# Reshaping a minibinder against an SDR family oxidoreductase

Our target is an SDR family oxidoreductase from unclassified Euryarchaeota.

Target sequence: MASEDRTTFLRSDVCIGAEAEPVNIVVFGATGGTGRFLVERATQAGHEVTPFARESSRMASVPGRLRVVRGDVLDAVSVNAAIRGQDAVLSALGSTARNPAPVLSVGVRHILDAMERHGVRRIVALSVAGALRESAGFLFGNLSLRIARMWLPGVYREHRAMLEEFQRRDVDWIAVRAVLLTNGPPKGEYRVAVEGIPRWGLRISRADVADFMVRQLTSDAFVQKMPAVAY

Starting binder: QEEESDKQFRKLIELLVRLNELEKKLPKEKAAEVFRRVVKILRKKPRGRKPEEVLKEIDEVLDEFEKEVKEEKQ

Structure prediction before any mutation:
Amino acid sequence: MASEDRTTFLRSDVCIGAEAEPVNIVVFGATGGTGRFLVERATQAGHEVTPFARESSRMASVPGRLRVVRGDVLDAVSVNAAIRGQDAVLSALGSTARNPAPVLSVGVRHILDAMERHGVRRIVALSVAGALRESAGFLFGNLSLRIARMWLPGVYREHRAMLEEFQRRDVDWIAVRAVLLTNGPPKGEYRVAVEGIPRWGLRISRADVADFMVRQLTSDAFVQKMPAVAY
Amino acid sequence: QEEESDKQFRKLIELLVRLNELEKKLPKEKAAEVFRRVVKILRKKPRGRKPEEVLKEIDEVLDEFEKEVKEEKQ
Repeated sequence: MASEDRTTFLRSDVCIGAEAEPVNIVVFGATGGTGRFLVERATQAGHEVTPFARESSRMASVPGRLRVVRGDVLDAVSVNAAIRGQDAVLSALGSTARNPAPVLSVGVRHILDAMERHGVRRIVALSVAGALRESAGFLFGNLSLRIARMWLPGVYREHRAMLEEFQRRDVDWIAVRAVLLTNGPPKGEYRVAVEGIPRWGLRISRADVADFMVRQLTSDAFVQKMPAVAY
Repeated sequence: QEEESDKQFRKLIELLVRLNELEKKLPKEKAAEVFRRVVKILRKKPRGRKPEEVLKEIDEVLDEFEKEVKEEKQ
């Protein structure tokens, strides 16, 4: 039993095998910090991208040629309309201490219900490490997750609800766990761990997380798993 | 109030970065000591303790060991 090798290195410039086929995707949380990188990266990968955004969202980060669907993820009718005809879902939805709306507990349930109704099987969603109290796999990783849960209880409660809901559904969900997201330039390589988090993996840029998430649209490697990504 | 929340959040981020860097720089015995001291702080349950107070106690532990790392490098 080889328990010490729990990370996989991924390089964004490696292309192995057949190229992924373009798909129609809807992006929830599209105007947020990570969402704007998802829209950009998915478009660069050749996918047909439909950003989903609230009426109140500023659109400066969304290319003008893309058709934006306006709605509220807490409104099941809006979500159902946005998912009809799509092949997959990308989600960068999240709660903050400032905006505690139940986008992950209620909003993701609406997304999953609409996916089942319309036969959409793939969802790749951004989450956080430690939401299910899973071990980081090393001393200060566990300590860091414990401190973060204490400081951001509402954020962690919402992510826990989303992950528990995923585990109850028969869809091809992939939950990408991050610790600290930065706005630095993409490094083009990062580590991936299905169990724990990469050792001393505190940070990753939103651009590199978006790269990993877009790659999961057409890969079965992490279906119904919660890979953590970090440098 | 929002001002204080933003300040506290930035402090959390700084603390997590400091923890990560300390684990890289400390010998295993010192890292275990930091772990034990921080866990002891986290396990204290006086009613009414705010996260900021817990964070400040942790901050002081990290200050101590960061100073130790600097002194070993001269």

Every structure and outcome here is a computer prediction, and none has been tested at the bench.

## 1. Aspartate in place of Leu42

We begin in the binder's second helix, putting aspartate in place of Leu42, which rests against the target's Ile147 and Met150.

Predicted affinity falls sharply, and the model no longer places the binder with confidence. The likely problem is burial: a carboxylate gives up water at great cost, and these nonpolar neighbors offer little in return. The starting design remains our baseline.

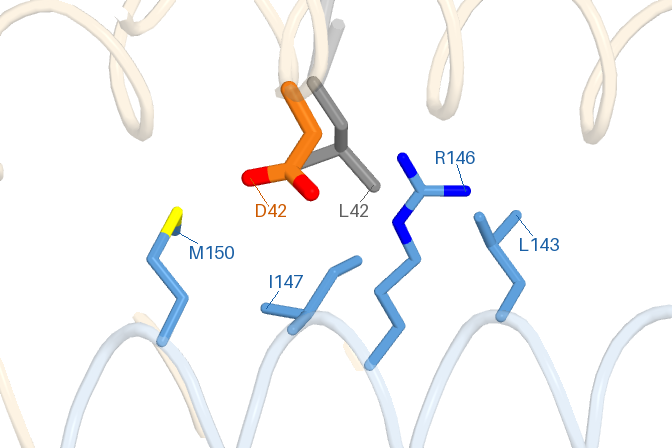
Aspartate in place of Leu42, laid onto the earlier pose, with the old side chain gray, the new one orange and the target's Leu143, Arg146, Ile147 and Met150 blue. Dashes in these pictures mark polar contacts in a single prediction; some don't hold up in repeat predictions, and the text doesn't count them.

## 2. Glutamine in place of Glu52

Over in the third helix, we try glutamine in place of Glu52, which only grazes the target's Trp151.

Computed binding stays about level. The glutamine makes no lasting contact with the target, so the charge here seems to matter little in this design. We keep the glutamate.

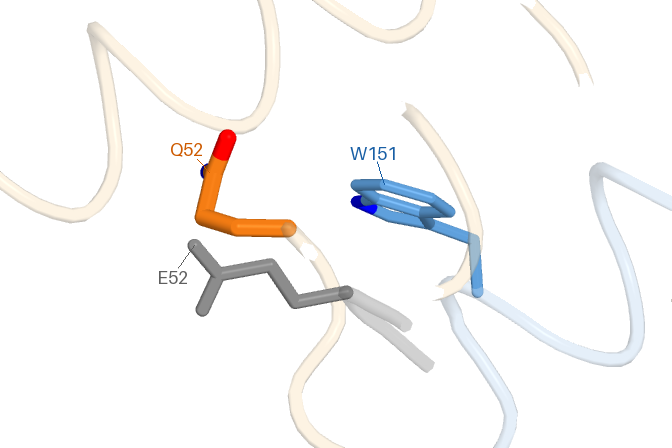
Glutamine in place of Glu52, shown with the target's Trp151.

## 3. Arginine in place of Leu12

Now to the first helix, with arginine in place of Leu12. This leucine lies against the target's Trp151 and Leu152.

Here predicted affinity falls, and the binding pose becomes uncertain. Arginine can pair well with a tryptophan ring, but this pocket probably calls for a close nonpolar fit that a long, charged side chain cannot supply. Leu12 stays.

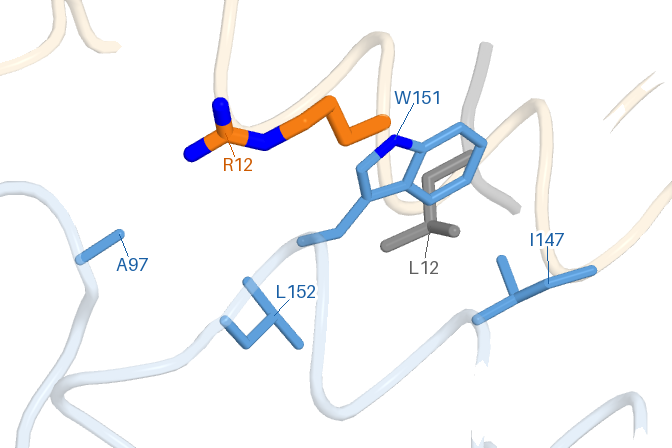
Arginine in place of Leu12, near the target's Ala97, Ile147, Trp151 and Leu152.

## 4. Tyrosine in place of Glu23

Farther along that helix, we put tyrosine in place of Glu23. The glutamate lies against the target's Phe140 and Trp200, and hydrogen bonds to the backbone of the former as well as to the latter.

Computed binding goes down steeply, with no reliable pose to inspect. An aromatic ring might seem at home among aromatics, but it may be too bulky here, and it cannot reproduce a carboxylate's hydrogen bonding. The baseline stands.

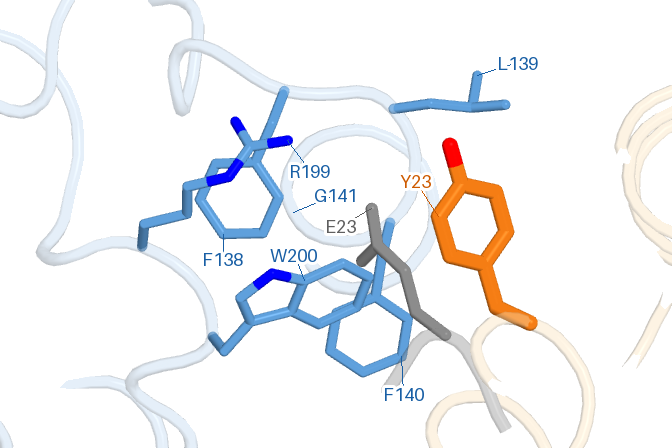
Tyrosine in place of Glu23, with the target's Phe138 through Gly141, Arg199 and Trp200.

## 5. Lysine in place of Phe9, tryptophan in place of Ile58

This step pairs lysine in place of Phe9 with tryptophan in place of Ile58. The phenylalanine, in the first helix, meets the target's Leu152, while the isoleucine, in the third, just brushes Ile147.

Together they make predicted affinity fall and leave the pose in doubt. Lysine may spoil a hydrophobic contact, or tryptophan may crowd the helical bundle. We cannot separate those possibilities, and neither replacement is kept.

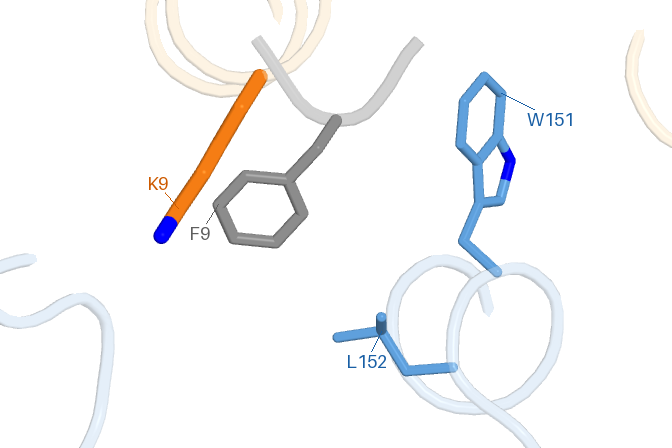
Lysine in place of Phe9, beside the target's Trp151 and Leu152.

## 6. Valine in place of Glu23

Let's put valine in place of Glu23, the residue that reaches across to the target's Phe140 and Trp200.

Computed binding goes down, though less than with tyrosine, and the model finds no dependable pose. Valine is small, so bulk cannot be the whole story at this position. Both replacements remove the carboxylate, which suggests that its polar chemistry matters. We keep Glu23.

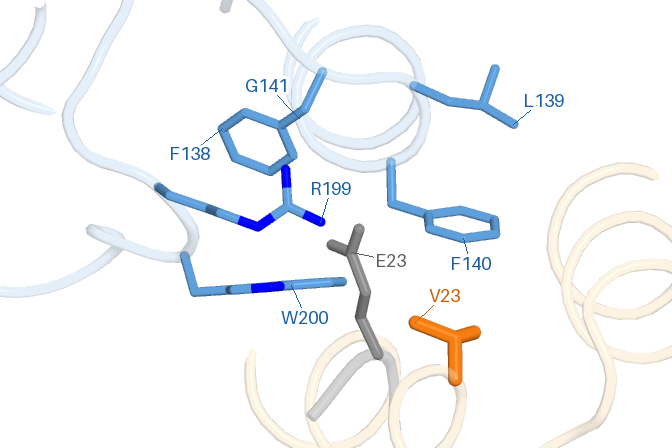
Valine in place of Glu23, with the target's Phe138 through Gly141, Arg199 and Trp200.

## 7. Methionine in place of Leu55

Next comes methionine in place of Leu55, a third-helix residue that leans on the target's Trp151.

Predicted affinity rises. Methionine holds on to Trp151 and also reaches Ile147 and Met150, while the binder's Gln8 gains a backbone hydrogen bond to Trp151. A longer, unbranched side chain plausibly molds itself better to this hydrophobic surface. The Met55 design becomes the baseline.

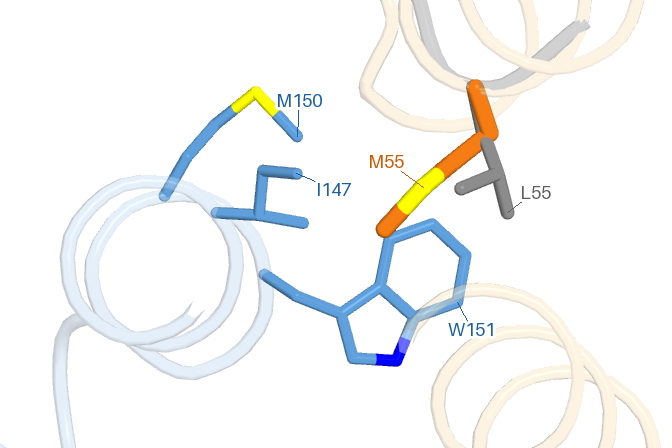
Methionine in place of Leu55, with the target's Ile147, Met150 and Trp151.

## 8. Methionine in place of Ala31

In the second helix, we try methionine in place of Ala31, whose methyl group sits against the target's Phe140.

The result is a large fall in predicted affinity, without a trustworthy pose. If alanine already fills the space beside that ring, even a flexible methionine would push the partners apart. Ala31 stays.

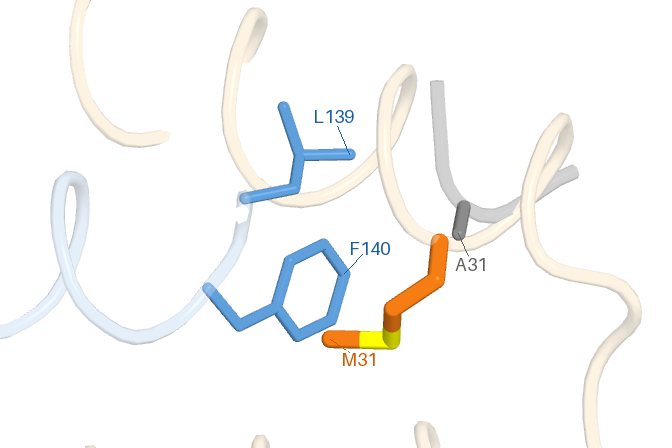
Methionine in place of Ala31, laid onto the earlier pose beside the target's Leu139 and Phe140.

## 9. Arginine in place of Leu42

Now consider arginine in place of Leu42. In the current baseline, this leucine touches the target's Arg146 as well as Ile147 and Met150.

Computed binding goes down a long way. The new positive charge lands near that of Arg146. Elsewhere, the binder's Leu12 picks up Ile147, but Val17, Glu23 and Lys24 each lose contact of some kind with the target.

Repulsion may contribute, but remember that aspartate, with the opposite charge, also fared badly. The simplest shared explanation is that this position needs a hydrophobic side chain. We keep leucine.

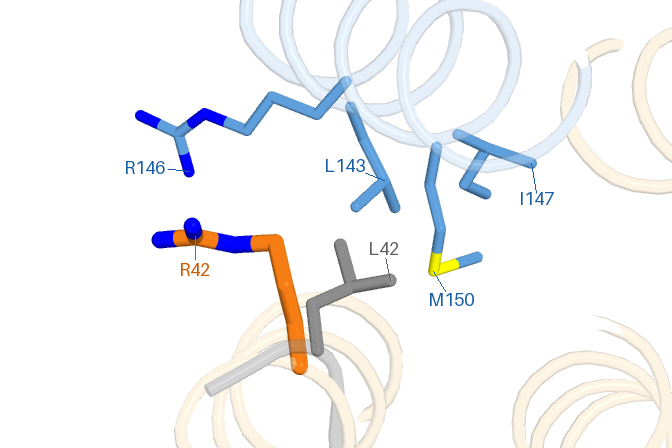
Arginine in place of Leu42, with the target's Leu143, Arg146, Ile147 and Met150.

## 10. Arginine in place of Gln8

Early in the first helix, we put arginine in place of Gln8. The glutamine lies against the target's Trp151 and makes a backbone hydrogen bond to it.

Computed binding goes up. Arginine preserves both interactions, although the binder's Leu16 slips away from the target's Leu180, and Leu42 from Ile147. A favorable meeting of positive charge and aromatic ring is conceivable, but the contacts alone do not explain the gain. Arg8 joins Met55 in the baseline.

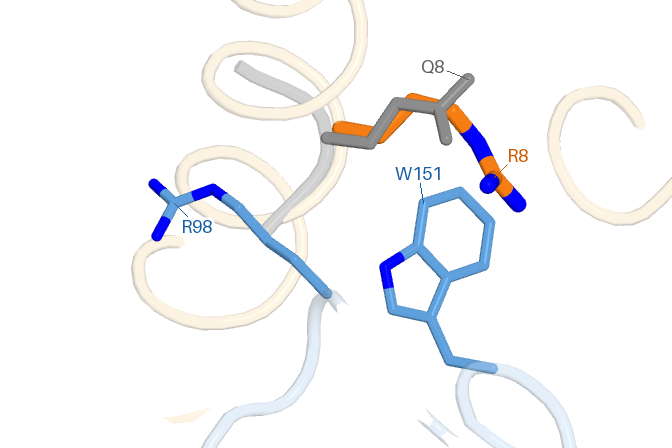
Arginine in place of Gln8, with the target's Arg98 and Trp151.

## 11. Isoleucine in place of Leu12

What about isoleucine in place of Leu12? By now the leucine nestles against the target's Ala148, Trp151 and Leu152.

Predicted affinity falls dramatically. Isoleucine keeps Trp151 and Leu152 but misses Ala148. The binder's Glu23 also loses its hydrogen bond to the Phe140 backbone, while settling against Trp200.

These side chains are isomers, so shape is the likely issue: isoleucine branches closer to the backbone and fills space differently. Taken with the arginine result, this points to a pocket closely matched to leucine, which we retain.

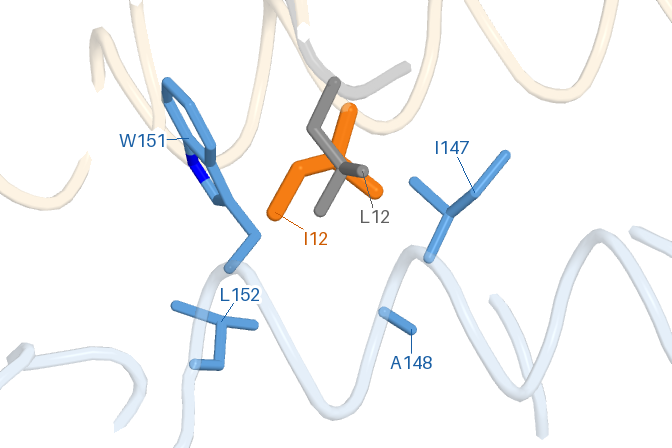
Isoleucine in place of Leu12, among the target's Ile147, Ala148, Trp151 and Leu152.

## 12. Threonine in place of Val17, tyrosine in place of Asn20

We combine threonine in place of Val17 with tyrosine in place of Asn20, both in the first helix. The valine touches the target's Leu202, and the asparagine touches Trp200.

Computed binding is essentially unchanged. Threonine hydrogen bonds to the target's Arg203, tyrosine lies against Trp200, and the binder's Ser5, Leu12 and Leu16 gain contacts. However, Glu23 gives up its hydrogen bonds to Phe140 and Trp200, and Lys24 leaves Trp200. Gains and losses may simply cancel, and the pair is not carried forward.

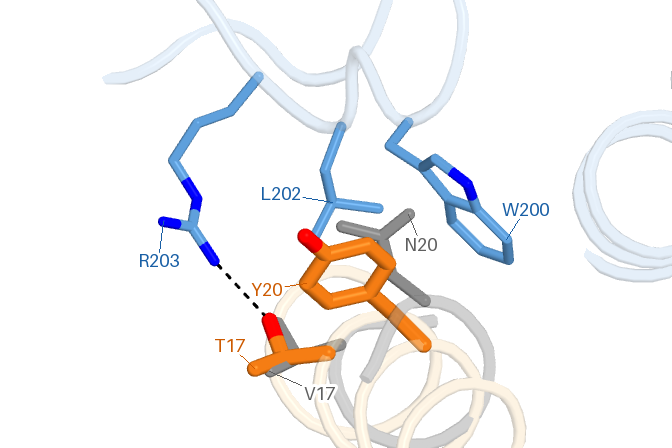
Threonine in place of Val17 and tyrosine in place of Asn20, with the target's Trp200, Leu202 and Arg203.

## 13. Glycine in place of Ala31

Here we try glycine in place of Ala31, removing the methyl group that meets the target's Phe140.

Predicted affinity holds roughly steady. Glycine only skims Leu139 and Phe140, while the binder's first helix trades some contacts, leaving Leu202 for others including Leu180 and Arg203. Set beside methionine, this suggests that being small matters more here than the methyl contact itself. The baseline keeps alanine.

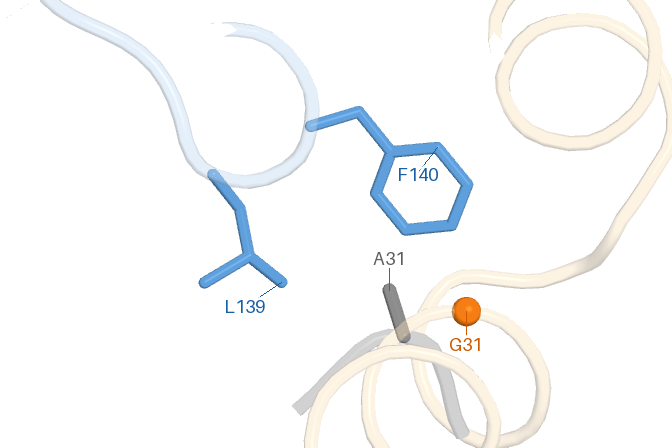
Glycine in place of Ala31, beside the target's Leu139 and Phe140.

## 14. Histidine in place of Phe35

One helical turn along, we put histidine in place of Phe35, which covers the target's Leu139 and Leu143.

There is little change in computed binding. Histidine touches the same leucines, the binder's Glu23 gains a hydrogen bond to the Leu139 backbone, and its Val39 loses touch with Arg146. A smaller, more polar ring apparently serves about as well. We stay with phenylalanine.

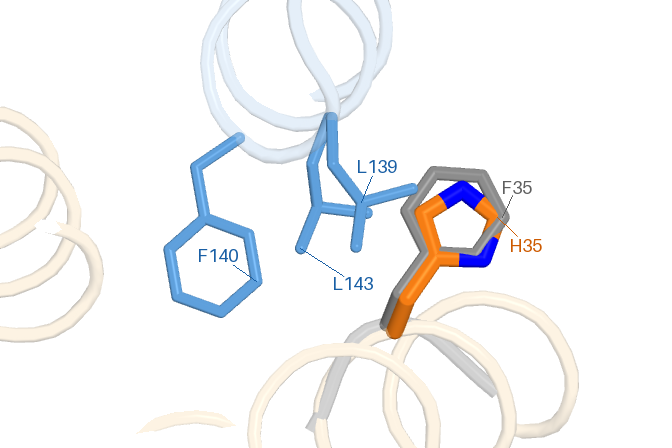
Histidine in place of Phe35, with the target's Leu139, Phe140 and Leu143.

## 15. Histidine in place of Arg8, glutamine in place of Asp59

This step brings histidine in place of Arg8 and glutamine in place of Asp59. The arginine has its close contact and backbone hydrogen bond with the target's Trp151, while the aspartate, in the third helix, makes no lasting target contact.

Predicted affinity rises. Histidine keeps arginine's interactions, adds hydrogen bonding to Trp151, including its backbone, and lies against the target's Arg98. Gln59 stays clear of the target. Meanwhile, the binder's Glu23 loses its bond to the Phe140 backbone, and Met55 loses Ile147.

Histidine's compact, polar ring offers a plausible explanation, but the replacements arrive together, so we cannot credit either alone. Both are kept.

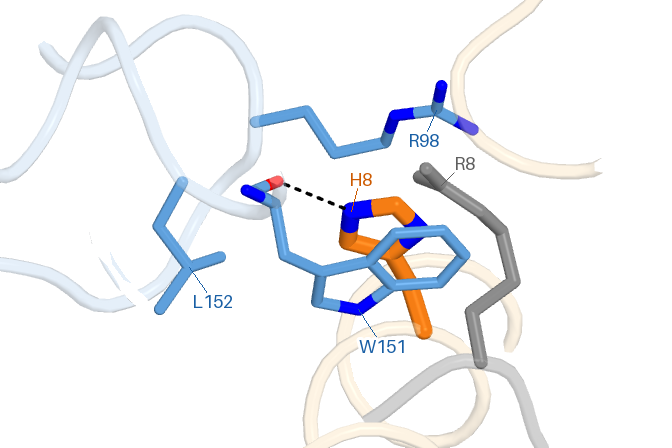
Histidine in place of Arg8, with the target's Arg98, Trp151 and Leu152.

## What this target wants

That last design is the best overall. It differs from the start by His8, Met55 and Gln59, with far higher predicted affinity and a confidently modelled interface.

Final binder: QEEESDKHFRKLIELLVRLNELEKKLPKEKAAEVFRRVVKILRKKPRGRKPEEVMKEIQEVLDEFEKEVKEEKQ

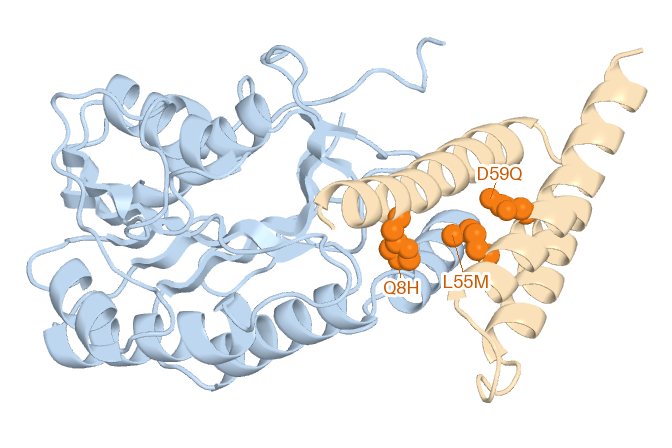
The final complex, with the target pale blue, the binder pale orange and side chains that differ from the start as orange spheres.

The predictions favor a binder that embraces the target's largely hydrophobic stretch from Leu139 to Leu152, especially Trp151. Around that tryptophan, they favor leucine at binder position 12, flexible methionine at 55, and a side chain at 8 that can both lie against the ring and hydrogen bond, with histidine in the best design. Phe9 beside the target's Leu152 looks worth keeping, though it is never varied alone.

Along the binder's second helix, they favor hydrophobic leucine at 42, a ring at 35 and a small residue at 31, facing the target's Phe140. At 23 they favor glutamate near the target's Trp200, although its bond to the Phe140 backbone appears dispensable.

What they disfavor is either charge at 42, arginine or isoleucine at 12, bulk at 31, and tyrosine or valine at 23. Matching this surface seems to take the right shape as much as the right chemistry.